# Mutating an antibody Fv against a Micromonospora DUF1508 protein

The target was a DUF1508 domain-containing protein from Micromonospora.

Target sequence: MTVQRSGGLAGVTQEIVVESDGRWRYRVSRGRDAGTAKTGRLNAAQLKRLHLLLGDPSFGSAFYPRSCADGFHYSLRTGQRRVEWDDCGRGNPAEVVRAIVALLTDVTAF

Starting heavy and light chains, each numbered sequentially: VH: EVQLVESGGGLVQPGGSLRLSCAASGYTFSSYRIHWVRQAPGKGLEWVGYNTPKNGYTNYNEKFKGRFTISSDKSKNTAYLQMNSLRAEDTAVYYCSRISNKGNKVYWGQGTLVTVSS VL: DIQMTQSPSSLSASVGDRVTITCRASQAIVLFLAWYQQKPGKAPKLLIYSADRLQTGVPSRFSGSGSGTDFTLTISSLQPEDFATYYCQELNNFPWTFGQGTKVEIK

Every structure and binding change described here is a computer prediction, not an experimental observation.

1. Light F32H, in CDR-L1, improved predicted affinity over the starting design. The phenylalanine had packed against the target's V12 and F72, and the histidine did the same with a smaller, more polar ring. Farther off, the backbone of heavy G56 picked up a hydrogen bond to the target's R90, while heavy Y57 lost touch with target G89. With the local partners unchanged, the contacts offered no clear reason for the gain. This variant became the working design.

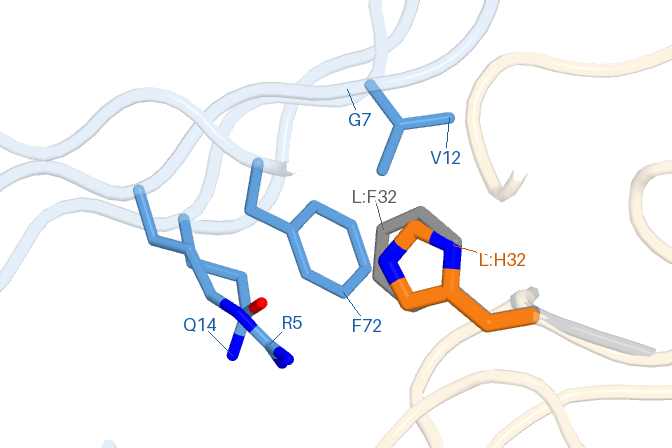
Light F32H beside target R5, V12, Q14 and F72, with the old side chain in gray, the new one in orange and the target's residues in blue. Only one of the repeated predictions is pictured each time, with dashes for its possible hydrogen bonds; some don't hold up in repeat predictions, and the text doesn't count them.

2. Modelled in complex with the target, the heavy G56D variant seemed to bind about as well as the working design. The CDR-H2 glycine's backbone hydrogen bond to target R90 disappeared, and the aspartate made no lasting contact, despite the chance to pair with an arginine. That bond therefore looked dispensable, and an unlikely explanation for the gain from light F32H. The glycine stayed.

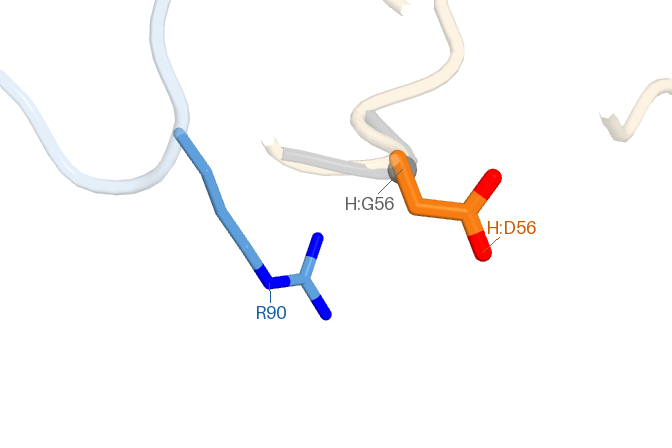
Heavy G56D with the target's R90.

3. There was reason to expect much weaker binding from heavy R33D. This CDR-H1 arginine had formed salt bridges with the target's loop residues D70 and D87, and had packed against its C68 and C88. The aspartate still reached the backbone of target D70 and packed near target A69, but it put a negative charge beside D70 and gave up the salt bridges. Neighboring heavy S31 and Y32 also lost their hold on that loop. Trading attraction for repulsion at an acidic patch probably explained the drop, and the arginine was kept.

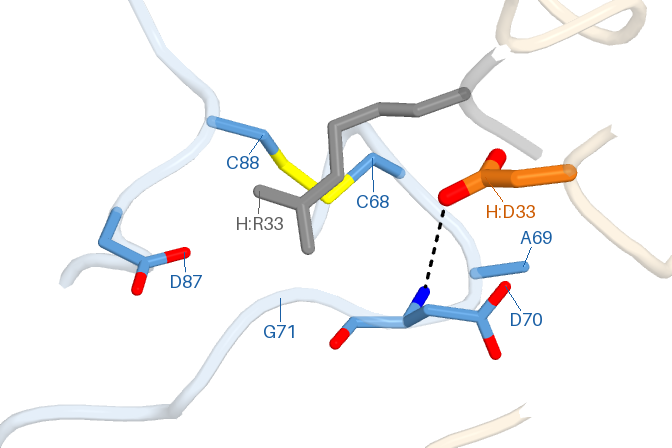
Heavy R33D among target C68, A69, D70, D87 and C88.

4. Heavy N55D and light V30L together were predicted to disfavor complex formation. In CDR-H2, the aspartate kept the asparagine's hydrogen bonds to the target's S67 and R90 and added contact around target G89 and R90. It lost the bond to the backbone of target C88, perhaps because a carboxylate cannot donate a hydrogen bond as an amide can. In CDR-L1, the valine had rested on the target's strand residues Q14 and V28, whereas the leucine met only Q14. Either loss could have mattered, and neither mutation was kept.

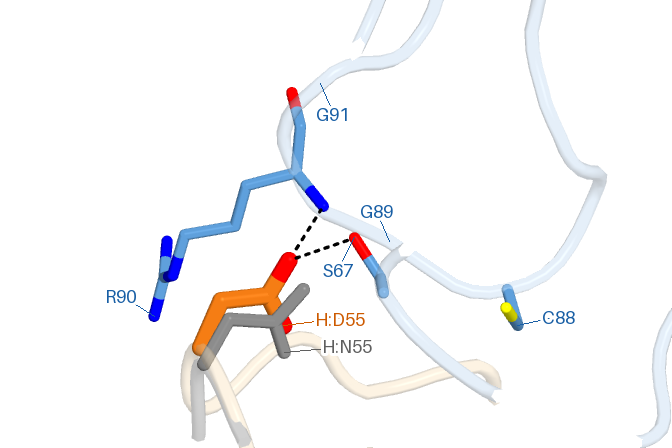
Heavy N55D near target S67, C88, G89 and R90.

5. The next change paired heavy S100K with light H32F, and the predicted hold on the target was looser. The CDR-H3 serine had only grazed the target's D70, and the lysine merely brushed D70 and L9 without forming a salt bridge. The restored phenylalanine packed on target G8 as well as V12 and F72, while heavy N101 lost contact with target G71. The result agreed with the earlier preference for histidine at light 32, although the lysine may have contributed. The working design was unchanged.

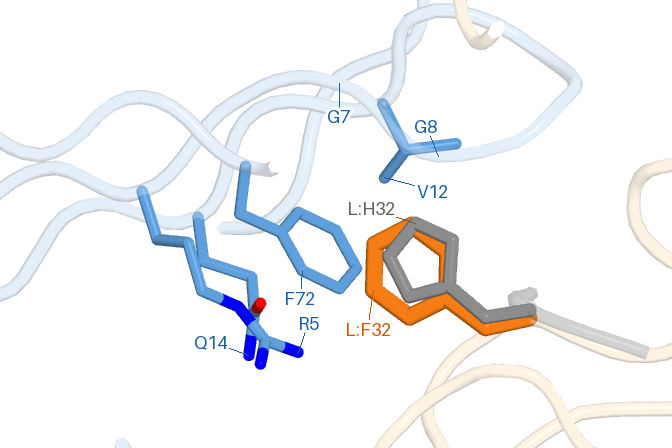
Light H32F with target G7, G8, V12 and F72.

6. The light N92Q variant's predicted affinity was far lower than that of the working design. The CDR-L3 asparagine had hydrogen-bonded to R5, on a target strand, through both its backbone and its side chain. Glutamine carries the same amide one carbon farther out, yet it made only glancing contact with target R5 and F72. Heavy G56 also lost its bond to target R90. The site appeared to depend on exactly where the amide sat, so the asparagine was retained.

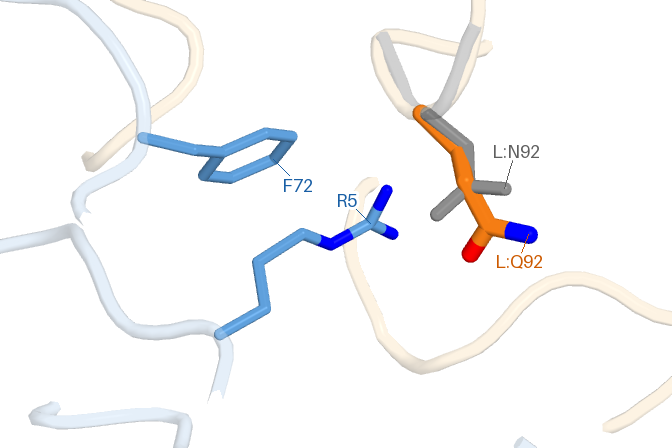
Light N92Q next to target R5 and F72.

7. Combining heavy I99V, heavy K105L and light N92Y brought a steep decline in predicted affinity. Beforehand, the two CDR-H3 residues had done little at the interface: heavy I99 skimmed the target's D70, and heavy K105 had no stable partner. Light N92 had supplied the hydrogen bonds to target R5. The variant could not be placed reliably on the target, so its new contacts were unknown and no single mutation could be blamed. All three were dropped.

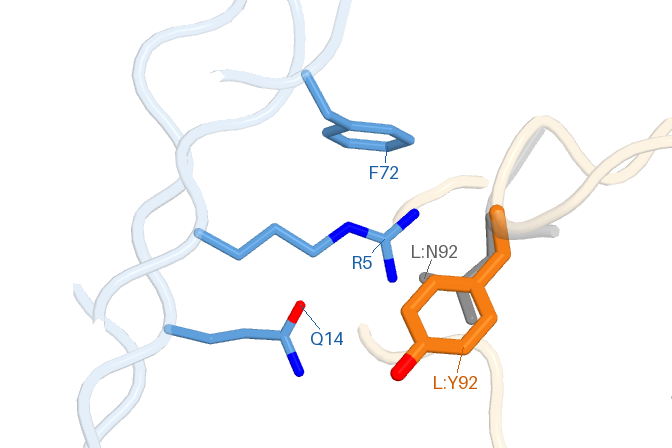
Light N92Y with target R5, Q14 and F72.

8. Light N92Y on its own gave what looked, in the model, like a weaker binder. The tyrosine kept the backbone hydrogen bond to the target's R5, but packed against that arginine where the asparagine side chain had bonded to it. New hydrogen bonds ran from the tyrosine to target Q14 and from light N93 to target R5, while heavy N101 slipped off target G71. These additions apparently did not make up for the short amide, and the mutation was set aside. The drop was smaller than in the previous variant, suggesting that one or both heavy mutations had added to the damage there.

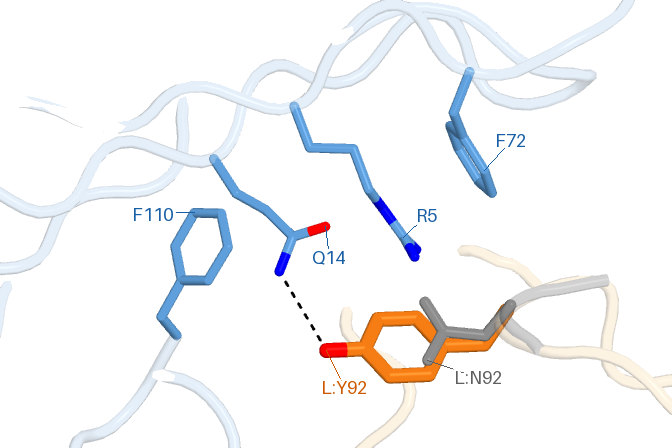
Light N92Y alongside target R5, Q14, F72 and F110.

9. Heavy K54R was expected to make binding neither stronger nor weaker. Like the lysine, the arginine at this CDR-H2 position hydrogen-bonded to the backbone of the target's R66 and packed against its S67. Both side chains are long, positive hydrogen-bond donors, which was presumably enough for this stretch of loop. The working design kept its lysine.

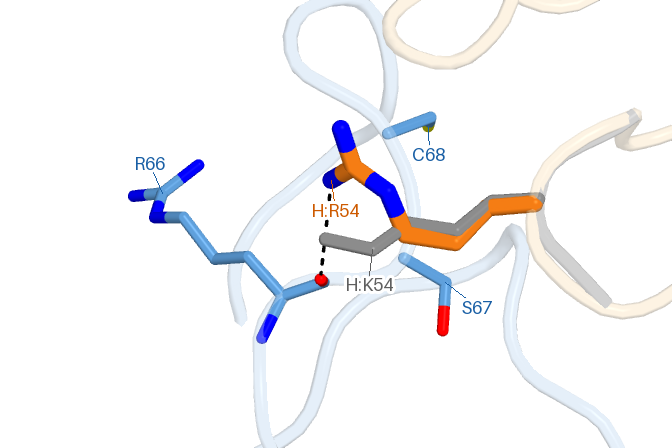
Heavy K54R against target R66, S67 and C68.

10. In the model, heavy N101K left complex formation about unaffected. The CDR-H3 asparagine had made a backbone-to-backbone hydrogen bond with the target's D70 and packed on its G71 and F72, whereas the lysine only grazed target A69. Other contacts appeared, though: heavy I99 packed on target L9, heavy G103 paired backbones with target A10, and light S50 gained a hydrogen bond to target R30. These may have offset the losses, hinting that CDR-H3 had more than one way to sit. The mutation was not carried forward.

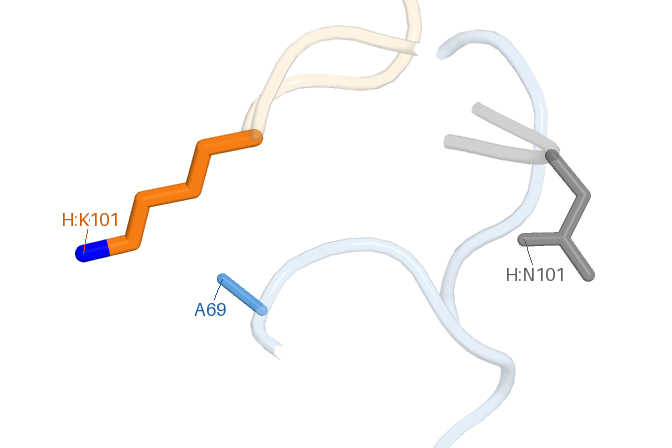
Heavy N101K near target A69, with the old binder laid onto the new pose.

11. With heavy N101W and heavy N104W, the modelled grip on the target tightened. The tryptophan at 101 gave up the backbone bond to target D70 but spread across the target's G7, G8, D70, G71 and F72. At 104, where asparagine had hardly reached target L9, tryptophan packed on L9 and A10 and hydrogen-bonded to the L9 backbone. Heavy I99 also settled against target L9. Glycines leave backbone exposed for a flat ring to lie on, and leucine and alanine offer nonpolar surface, so broader packing was a plausible cause. The credit could not be split between the two CDR-H3 mutations, and both entered the working design.

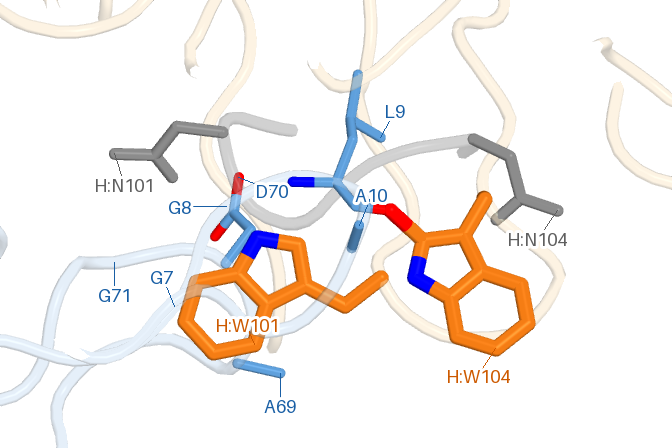
Heavy N101W and N104W with target G7, G8, L9, A10, D70 and G71, the old binder laid onto the new pose.

12. A variant carrying heavy R33N, light V30I and light L31P was predicted to have far lower affinity than the new working design. No trustworthy complex emerged, so only the old contacts could be read. Heavy R33 had held the salt bridges to the target's D70 and D87, which a neutral asparagine cannot make. Light V30 had packed on target Q14 and V28, and light L31 on target V12 and R30. Losing the arginine was a natural suspect after heavy R33D, but proline could also have distorted CDR-L1. None of the three was kept.

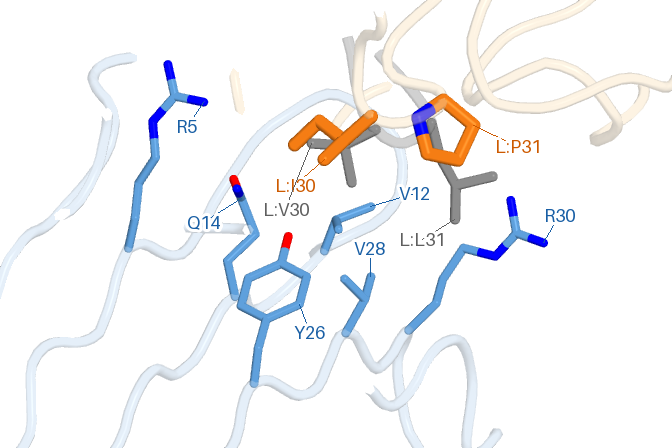
Light V30I and L31P by target V12, Q14, V28 and R30, with the variant laid onto the earlier design's pose.

13. Heavy Y32K with heavy Y50H marked a decline in computed affinity. The CDR-H1 tyrosine had packed on the target's A69 and D70, but the lysine kept only A69 and formed no salt bridge with D70. In CDR-H2, Y50 had lightly touched target D87, and the histidine found no consistent partner. Scattered gains, including heavy W104 packing on target G11, evidently did not compensate. Either tyrosine may have provided useful bulk near the acidic patch, and both stayed.

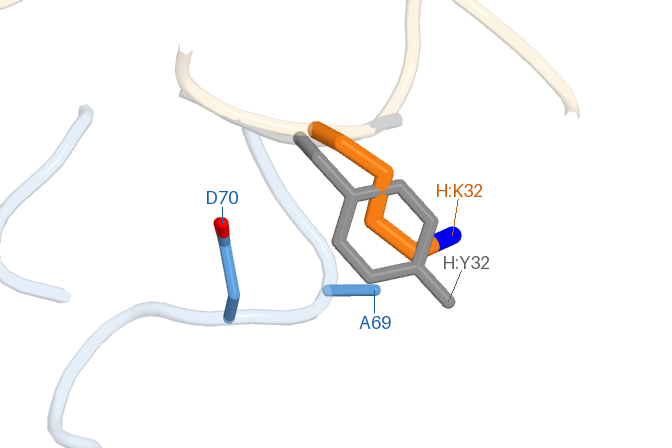
Heavy Y32K beside target A69 and D70.

14. The variant with heavy I99R, heavy K105R and light V30I appeared to be a weaker binder when modelled. Heavy 99 traded packing on the target's L9 for a salt bridge and a hydrogen bond with target D70. Heavy 105 still only brushed target L9, and light I30 kept the valine's contacts with target Q14 and V28. Light H32 gained a hydrogen bond to target R5, but heavy W101 came away from target G7, G71 and F72. The new salt bridge may have come at the expense of CDR-H3 packing, though no mutation was tested alone. The working design stood.

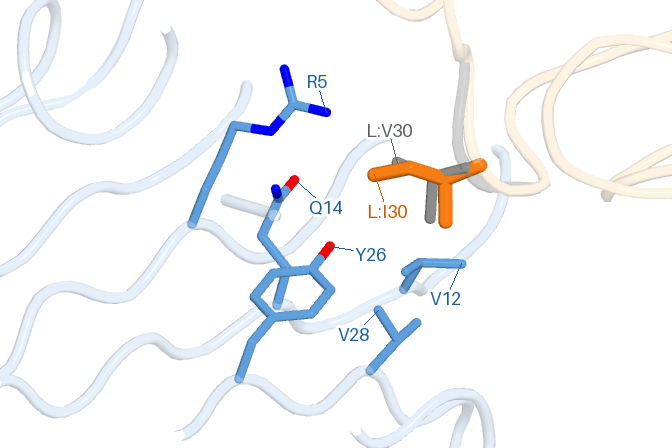
Light V30I among target V12, Q14, Y26 and V28.

15. There was reason to expect stronger binding from heavy W101N, G103E and W104N, which restored both asparagines and placed a glutamate between them. Heavy N101 covered less of the target than the tryptophan had, packing on G8 and D70 and bonding to the D70 backbone. Heavy N104 exchanged the contacts around target L9 for a hydrogen bond to the backbone of target A10. Position 103 had no steady target contact as either glycine or glutamate. Still, G103E was the only difference from variant 1, which the tryptophan design had already surpassed, so the comparison pointed to the glutamate. The contacts did not show why, though replacing a flexible glycine might have steadied CDR-H3. This became the working design.

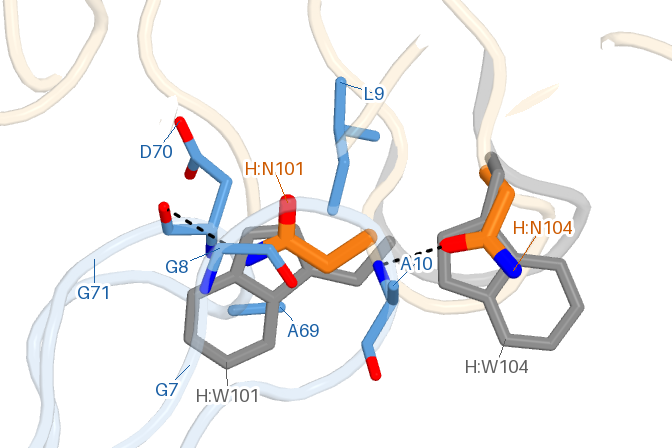
Heavy W101N and W104N with target G7, G8, L9, A10, D70 and G71.

Variant 15 was the best design overall. It differed from the start only by light F32H and heavy G103E, yet it was predicted to bind far better, with a confidently modelled interface.

Final sequences: VH: EVQLVESGGGLVQPGGSLRLSCAASGYTFSSYRIHWVRQAPGKGLEWVGYNTPKNGYTNYNEKFKGRFTISSDKSKNTAYLQMNSLRAEDTAVYYCSRISNKENKVYWGQGTLVTVSS VL: DIQMTQSPSSLSASVGDRVTITCRASQAIVLHLAWYQQKPGKAPKLLIYSADRLQTGVPSRFSGSGSGTDFTLTISSLQPEDFATYYCQELNNFPWTFGQGTKVEIK

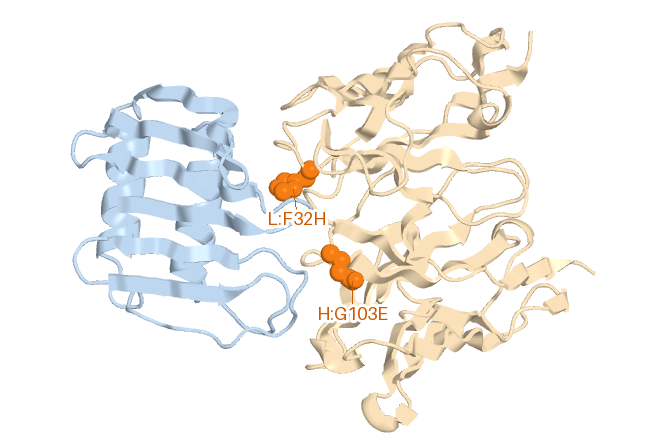
The whole final complex, with the target in pale blue, the binder in pale orange and the side chains that differ from the start as orange spheres.

For this target, the predictions most clearly favored two polar anchors: arginine at heavy 33, bridging the target's D70 and D87, and asparagine at light 92, hydrogen-bonding to the target's R5. They also preferred histidine to phenylalanine at light 32, against target V12 and F72. In CDR-H3, they favored glutamate at heavy 103 with asparagines at 101 and 104. The paired tryptophans had improved predicted binding while 103 was glycine, but were never tried alongside the glutamate.

Around those positions, the best model kept tyrosine at heavy 32 on target A69 and D70, asparagine at heavy 55 bonding to target S67 and C88, and nonpolar side chains at heavy 99, light 30 and light 31 on target L9, V28 and V12, respectively. These were only varied in combination, so the evidence for each was weaker. Light D52 formed a salt bridge with target R30 but was never tested. Heavy 54 accepted lysine or arginine, and heavy 56 accepted glycine or aspartate.

The predictions argued against an acidic residue at heavy 33 and against glutamine or tyrosine at light 92. They also gave no support to adding positive charge around target D70, since every variant that did so came out level or worse.